Side-chain changes in an antibody Fv against ClpS

This site on the bacterial ATP-dependent Clp protease adapter protein ClpS poses a mixed chemical problem: a binder must cover hydrophobic side chains while accommodating the arginines, acidic residues and exposed backbone beside them. Everything said here about structures and binding outcomes is computed, not measured.

Target sequence: MPEPGGQGDVQLKKKTDLKKPDMYKVIMLNDDYTTMEFVVEVLMKFFQKDPVNAQRIMFEIHEKGAGDVGTFTYDIAQSKVQKVHRYAREKEFPLRCRIEKA

Starting design: VH: EVQLVESGGGLVQPGGSLRLSCAASGFTFNSYHMNWVRQAPGKGLEWVSWINKKGKFAYYADSVKGRFTISRDNAKNSLSLQMNSLRDEDTAVYYCARETVSRQIFYLDVWGQGTTVTVSS VL: DIQMTQSPSSVSASVGDRVTITCRASQGIGSTLAWYQQKPGKAPKFLIYATSSLESGVPSRFSGSGSGTDFTLTISSLQPEDFATYYCLQTLTIKTTFGGGTKVEIK

Co-folded model of the target and the binder:
């Protein structure tokens, strides 16, 4: 799919149908032991949520049993999930996240 | 004793329907996410579906999406799988499996004995 | 979706042999990897979680290692009760995936 010269190919040959990375949702799961305050902390620290949105998302997770906490490329989503799990385990909370293709 | 017992398997024609049940005992059922996993004769394990502990979120393998419905009744400690538009490739032993709530693990720790579904013309 | 590739598909071994089974993920999964043992006509039995942690009651001859994409189950000295099919499982994604299985047979 190369374009002839005079067409201004910002889409050099690496452009032929450039592959956009697949995006993944991180799903945070409710449990009976992780405190609401800790969920808010995790949302702010690892998912860049401001305090108001973090609280709203925390209530959604509590009420529905799970919630979407952000969308990322696969490697970033996996890294955040690992960091969240490690942090939660250090604080002795069983907080879980899982990943779903967006 | 923690126990899961599947039932409802049988012989069914292609295009038919069948409803599997899984009875849970010995643990607080509504604290656990639940899964269905199947195994075709002579084949490996294939994850089929997942439902969260409150029954508000469900996910499916692509091979069954649109045809199977996972559900749970937490008051009756039961998990169900409604299977519609059955195909020959759905022939398998179907297991229900409990997902752990341990702080360090997120795996299928308790399995039922399985119930056999045969789809044959 | 994350593909889990197990190898070998089968291995013939004698009692006392060391057996090594590998599992490779198509994308990094950190340490969210479990191993299951399944004997004919039975449900899978949970052996190892978080790559290397033994479930309660699992003999110490079983061990797991690896991280990221490459994982190994090792049975240091095969016993008669270890002839079975072994599966790895990743649970990083909600669409969890099993490896294809490795059948360990008596030689």
């Amino acid at each position: 799919m190369p374009e002839p010269g005079g067409q201004g190919d910002v889409q050099l040959k690496k452009k032929t149908d450039l592959k956009k990375p697949d995006m993944y949702k991180v799903i945070m799961l409710n449990d009976d032991y992780t405190t609401m305050e800790f969920v808010v902390e995790v949302l702010m620290k690892f998912f860049q949520k401001d305090p108001v949105n973090a609280q709203r998302i925390m209530f959604e997770i509590h009420e529905k049993g799970a919630g979407d906490v952000g969308t990322f490329t696969y490697d970033i989503a996996q890294s955040k999930v690992q960091k969240v799990h490690r942090y939660a385990r250090e604080k002795e909370f069983p907080l879980r996240c899982r990943i779903e293709k967006a | 004793e923690v126990q899961l017992v599947e039932s409802g398997g049988g012989l069914v024609q292609p295009g038919g329907s069948l409803r599997l049940s899984c009875a849970a005992s010995g643990f607080t059922f509504n604290s656990y996410h639940m899964n269905w996993v199947r195994q075709a004769p002579g084949k490996g394990l294939e994850w089929v579906s997942w439902i969260n502990k409150k029954g508000k979120f469900a996910y499916y393998a692509d091979s069954v999406k649109g045809r199977f419905t996972i559900s749970r009744d937490n008051a009756k400690n039961s998990l169900s799988l409604q299977m519609n538009s059955l195909r020959d490739e759905d022939t398998a032993v179907y297991y229900c499996a409990r997902e752990t709530v341990s702080r360090q693990i997120f795996y299928l720790d308790v399995w039922g004995q399985g119930t056999t579904v045969t789809v044959s013309s | 979706d994350i593909q889990m590739t197990q190898s070998p598909s089968s291995v013939s071994a004698s009692v006392g042999d060391r057996v090594t089974i590998t599992c490779r993920a198509s994308q990094g999964i950190g340490s969210t990897l479990a191993w299951y043992q399944q004997k004919p006509g039975k449900a899978p039995k949970f052996l190892i979680y978080a790559t290397s942690s033994l479930e309660s009651g699992v003999p110490s001859r079983f061990s797991g290692s690896g991280s990221g994409t490459d994982f190994t189950l090792t049975i240091s000295s095969l016993q008669p009760e270890d002839f079975a099919t072994y599966y790895c499982l990743q649970t990083l994604t909600i669409k969890t995936t099993f490896g294809g299985g490795t059948k360990v047979e008596i030689k």

Binder residues carry H: (heavy chain) or L: (light chain), and unprefixed residues belong to ClpS. Numbering is sequential along each chain. Each design is compared with the working design, the best so far.

The first design changes H:valine 101 to threonine and L:isoleucine 94 to phenylalanine. H:Val101 grazes Pro94 and Arg96, while L:Ile94 rests against Ile27 and Arg98, its backbone hydrogen-bonding to Arg98 and Ile99. If both changes are applied, predicted binding goes up, and this becomes the working design. L:Phe94 keeps those contacts except the Arg98 hydrogen bond, which the L:Thr91 backbone now makes. Elsewhere, the H:Lys53 bond to Asn30 and the H:Phe106 contact with His85 lapse. H:Thr101 remains peripheral, but neither change can be credited alone.

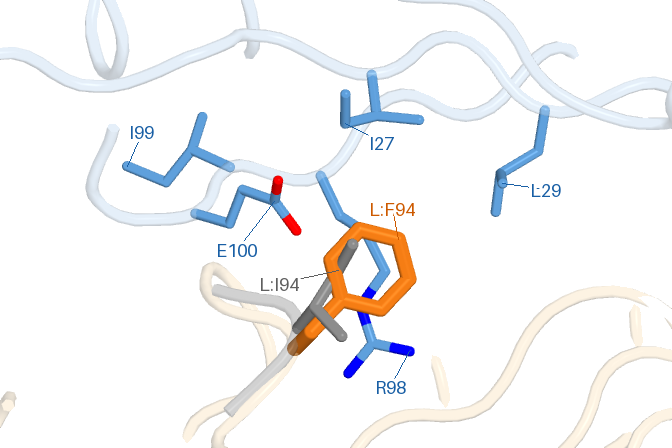
L:isoleucine 94 to phenylalanine, with the old side chain gray, the new one orange, and target residues including Ile27, Arg98 and Ile99 blue. The close-ups each come from a single predicted structure, whose polar contacts are dashed; a bond that most other predictions lack is treated as absent in the text.

Next, H:tryptophan 50 to proline accompanies H:tyrosine 59 to alanine. H:Trp50 brushes Arg98, and H:Tyr59 lies against Glu100 and hydrogen-bonds to it. Upon these changes, the complex is predicted to form far less readily. No reliable pose emerges; proline may distort the strand, and alanine cannot replace the tyrosine's ring or hydroxyl.

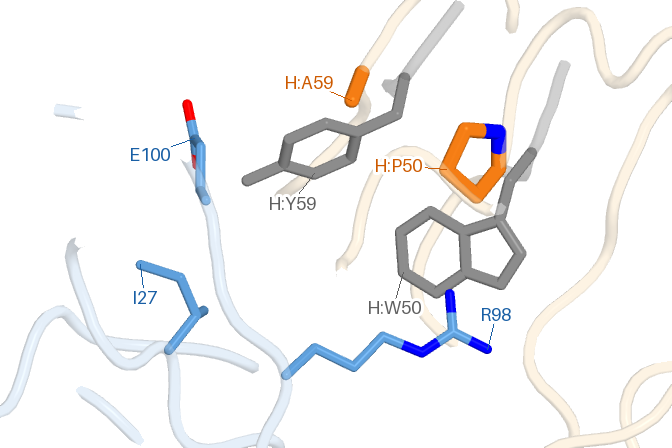
H:tryptophan 50 to proline and H:tyrosine 59 to alanine, with Ile27, Arg98 and Glu100.

H:lysine 56 to threonine replaces a residue that only skims Glu63. With this change, the binder is expected to bind more avidly, and it is carried forward. H:Thr56 hydrogen-bonds to the Lys64 backbone, suggesting that a short polar side chain suits this helix end better than a long, flexible one.

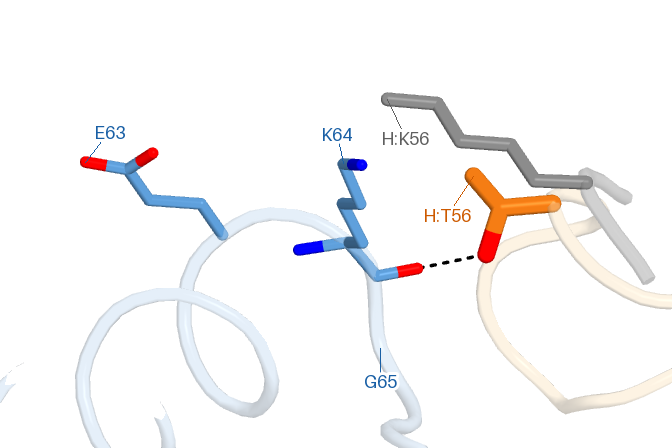
H:lysine 56 to threonine, with Glu63, Lys64 and Gly65.

L:phenylalanine 94 to aspartate alters a residue that now nestles against Ile27, Leu29, Arg98 and Ile99 and pairs with the Ile99 backbone. If it is applied, predicted binding falls sharply. The binder cannot be placed with confidence, plausibly because burying a carboxylate against hydrophobic side chains is costly.

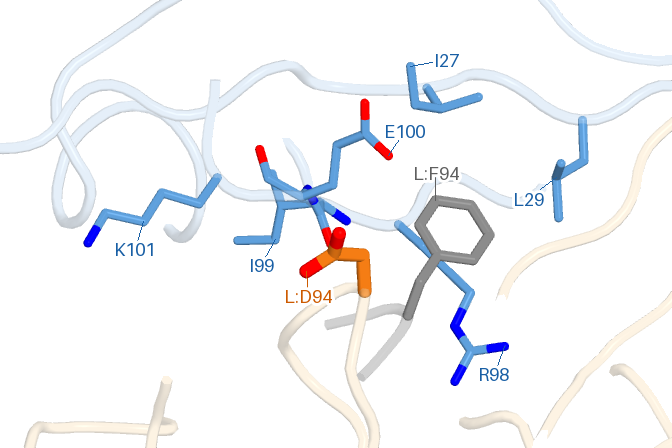
L:phenylalanine 94 to aspartate, overlaid on the earlier pose beside Ile27, Leu29 and Arg98.

L:leucine in place of phenylalanine 94 offers the same patch an aliphatic side chain. Upon this change, the modelled complex forms less readily. L:Leu94 retains Ile27, Arg98 and the backbone bond but loses packing against Leu29 and Ile99, so hydrophobicity without the ring's breadth appears insufficient.

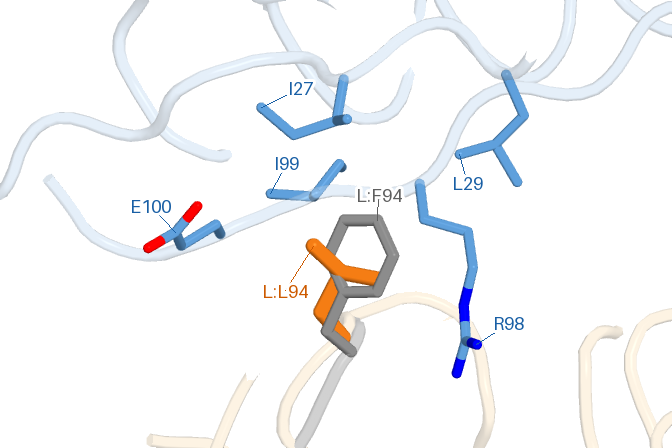
L:phenylalanine 94 to leucine, with Ile27, Leu29, Arg98 and Ile99.

Another design combines H:threonine 101 to leucine with L:threonine 93 to glutamate. H:Thr101 grazes Arg96; L:Thr93 contacts Ile99 and bonds to Arg98 through its own backbone. With both changes, the binder is expected to bind far less avidly. Its placement is uncertain. A charge beside Ile99 may be unfavorable, though the leucine could also contribute.

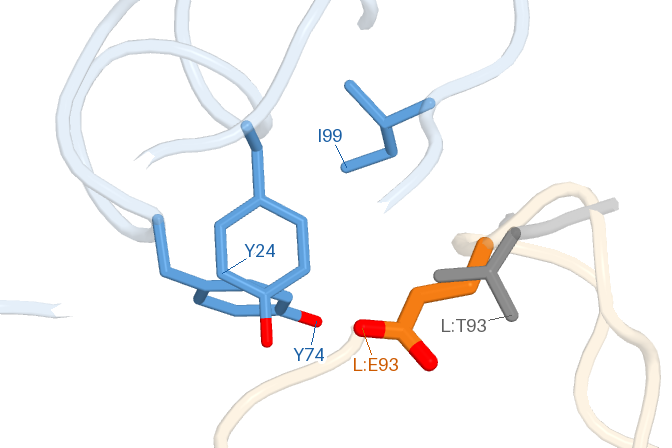
L:threonine 93 to glutamate, overlaid on the earlier pose beside Tyr24, Tyr74 and Ile99.

H:phenylalanine 57 to arginine replaces a ring resting on Ala66. If it is applied, predicted binding drops steeply. The binder adopts a different pose, with H:Arg57 against Phe93 and hydrogen-bonded to the Lys91 and Glu92 backbones. The nonpolar contact probably helps hold the original orientation.

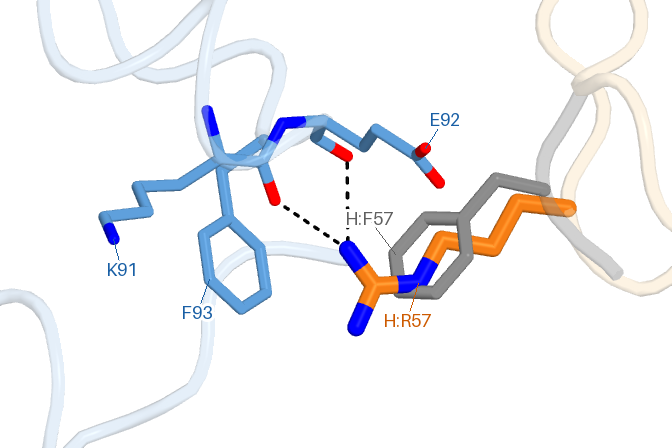
H:phenylalanine 57 to arginine beside Lys91, Glu92 and Phe93, with the old binder overlaid on the new pose.

H:phenylalanine 106 to tyrosine is paired with L:threonine 96 to tryptophan. H:Phe106 lies against Arg96 and Arg98, and L:Thr96 just reaches Arg98. Upon these changes, the complex is predicted to form much less readily. No dependable pose results; either enlarged side chain could crowd the arginines.

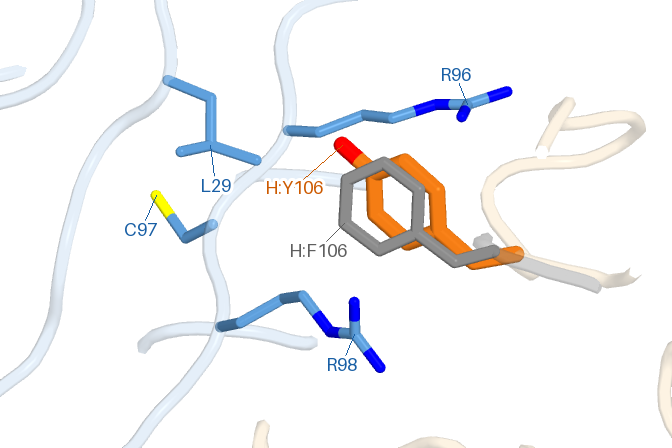
H:phenylalanine 106 to tyrosine, overlaid on the earlier pose beside Leu29, Arg96 and Arg98.

H:phenylalanine 106 to tyrosine then accompanies H:isoleucine 105 to threonine, at a position lightly touching Arg96. With this pair, the binder is expected to bind much less avidly, and its pose is unresolved. The tyrosine hydroxyl is a shared suspect in these two designs, but is never tested alone.

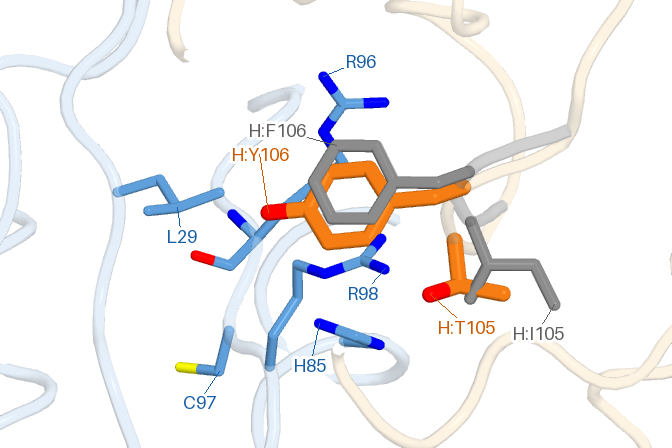
H:phenylalanine 106 to tyrosine and H:isoleucine 105 to threonine, with His85, Arg96 and Arg98.

L:phenylalanine 94 to tryptophan enlarges the ring that meets Ile27, Leu29, Arg98 and Ile99. If it is applied, computed binding goes far down. No trustworthy pose is found, perhaps because the indole is too large to fit while the backbones stay paired.

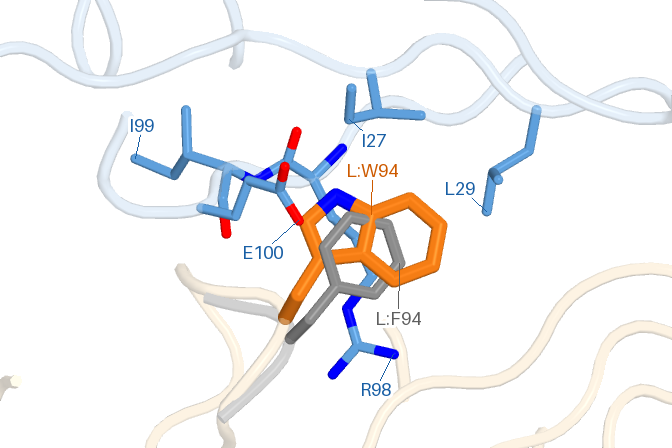
L:phenylalanine 94 to tryptophan, overlaid on the earlier pose beside Ile27, Leu29 and Ile99.

H:arginine 103 to aspartate comes with L:glycine 30 to serine. H:Arg103 brushes Arg96, and L:Gly30 skims Gln78 and Gln82. Upon these changes, the modelled complex forms far less readily. Yet H:Asp103 contacts Arg89, L:Ser30 hydrogen-bonds to Gln78, and H:Ile105 settles against His85. These contacts do not explain the loss.

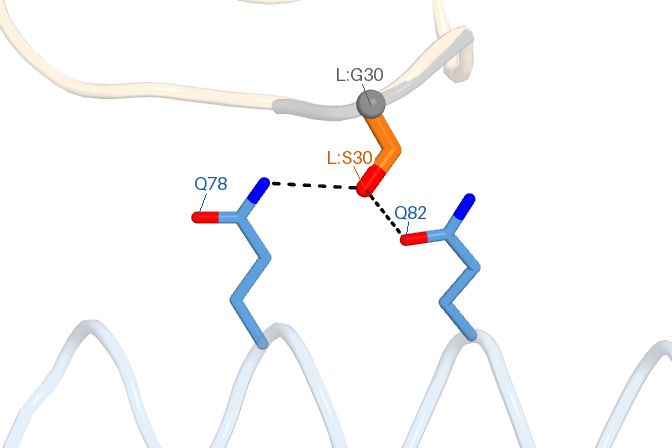
L:glycine 30 to serine, with Gln78 and Gln82.

H:threonine 101 to phenylalanine and L:phenylalanine 94 to isoleucine alter, respectively, a marginal Arg96 contact and the packing around Ile27 and Leu29. With both, the binder is expected to bind far less avidly. No pose is well supported. Isoleucine may cover less of the patch, and H:Phe101 may be too bulky.

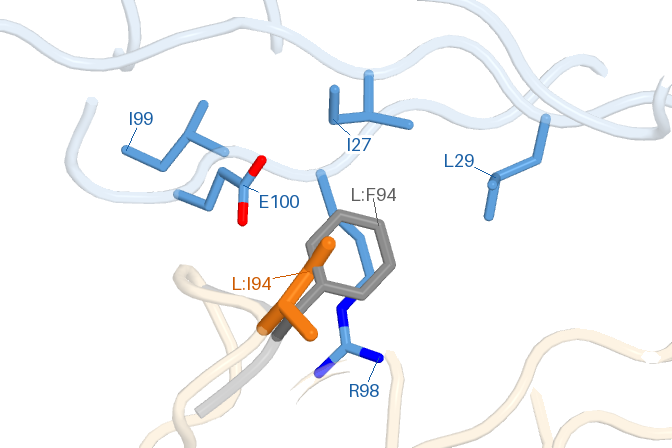
L:phenylalanine 94 to isoleucine, with Ile27, Leu29, Arg98 and Ile99.

L:isoleucine 29 to histidine joins L:threonine 93 to tryptophan. L:Ile29 grazes Tyr74, Gln78 and Gln82, while L:Thr93 engages Arg98 and Ile99. If both are applied, predicted binding falls greatly. The geometry is uncertain, but either change could disturb the light-chain loops.

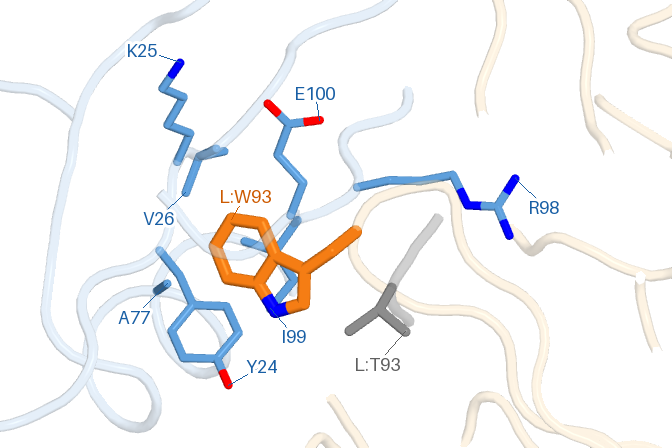
L:threonine 93 to tryptophan, overlaid on the earlier pose beside Tyr24, Arg98 and Ile99.

L:threonine 93 to phenylalanine changes that neighbor of Arg98 and Ile99 by itself. Upon this change, the complex is predicted to form far less readily, with no settled pose. Together with the glutamate and tryptophan designs, this suggests little room for anything larger than threonine.

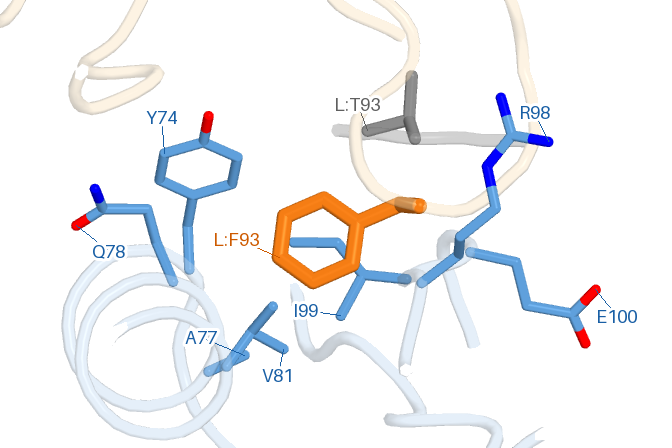
L:threonine 93 to phenylalanine, overlaid on the earlier pose beside Tyr74, Val81 and Ile99.

H:asparagine 52 to threonine is combined with L:phenylalanine 94 to tryptophan. H:Asn52 lightly touches Lys64 and Gly65, and L:Phe94 covers the Ile27 patch. With these changes, the binder is expected to bind much less avidly. It has no reliable placement, and the tryptophan, unfavorable alone, could account for that.

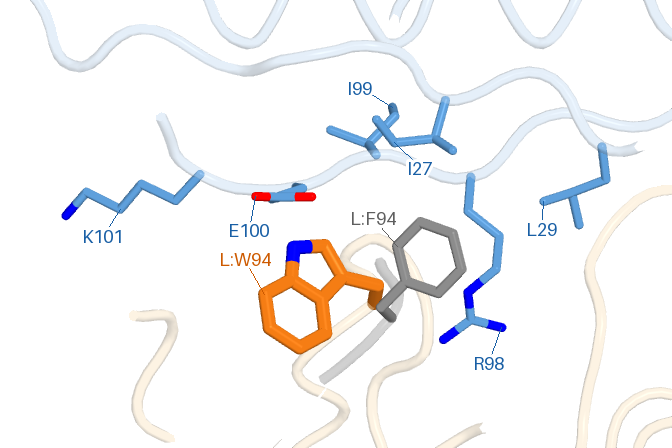
L:phenylalanine 94 to tryptophan, with Ile27, Leu29, Arg98 and Ile99.

H:tyrosine 107 to alanine and H:leucine 108 to isoleucine alter CDR-H3 residues with no persistent target contact. If both are applied, predicted binding goes up greatly, and both are kept. The new residues also lack lasting contacts, but H:Lys53 now meets Asp31, H:Ser102 meets Tyr33, and H:Gln104 hydrogen-bonds to the His85 backbone, while H:Glu99 loses its salt bridge to Arg98. The pair probably acts indirectly, by reshaping the loop.

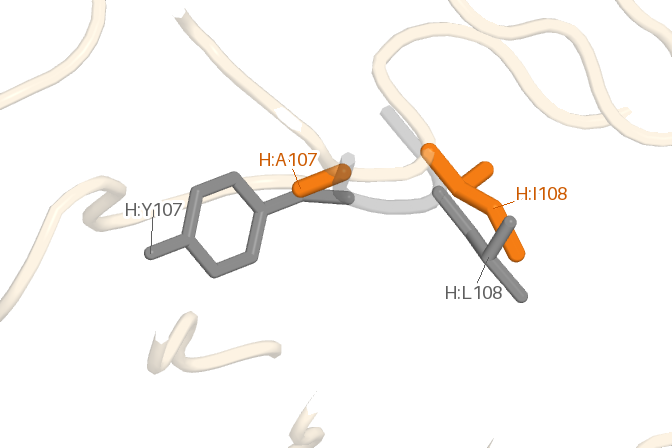
H:tyrosine 107 to alanine and H:leucine 108 to isoleucine, with no target residue near enough to draw.

This last design is the best overall, with far stronger predicted binding than the start and a confidently modelled interface. It carries H:Thr56, H:Thr101, H:Ala107, H:Ile108 and L:Phe94.

Final design: VH: EVQLVESGGGLVQPGGSLRLSCAASGFTFNSYHMNWVRQAPGKGLEWVSWINKKGTFAYYADSVKGRFTISRDNAKNSLSLQMNSLRDEDTAVYYCARETTSRQIFAIDVWGQGTTVTVSS VL: DIQMTQSPSSVSASVGDRVTITCRASQGIGSTLAWYQQKPGKAPKFLIYATSSLESGVPSRFSGSGSGTDFTLTISSLQPEDFATYYCLQTLTFKTTFGGGTKVEIK

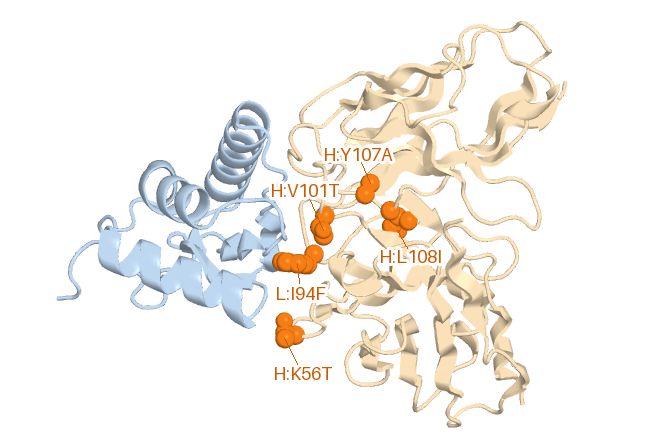
The final complex, with ClpS pale blue, the binder pale orange, and side chains that differ from the start as orange spheres.

The predictions favor a binder anchored by CDR-L3, where L:Leu92 and L:Phe94 pair with the Ile99 backbone. L:Leu92 supplies nonpolar contact with Val81, L:Thr93 is best kept small, and L:Phe94 suits the Ile27 and Leu29 patch better than the aliphatic, acidic or larger alternatives tried. In CDR-H2, they favor aromatic H:Phe57 against Ala66 and short, polar H:Thr56 at the Lys64 backbone, alongside H:Trp50 on Leu29, H:Tyr59 on Glu100 and a salt bridge from H:Lys53 to Asp32.

In CDR-H3, the favored arrangement meets Arg96 with acidic H:Glu99 and aromatic H:Phe106, and His85 and Arg89 with polar H:Gln104, with H:Ala107 and H:Ile108 behind the contact surface. The predictions argue against bulk at L:Thr93, replacing L:Phe94, and arginine in place of H:Phe57. On the weaker evidence of paired changes, they also discourage tyrosine in place of H:Phe106 and removing the rings of H:Trp50 and H:Tyr59 together.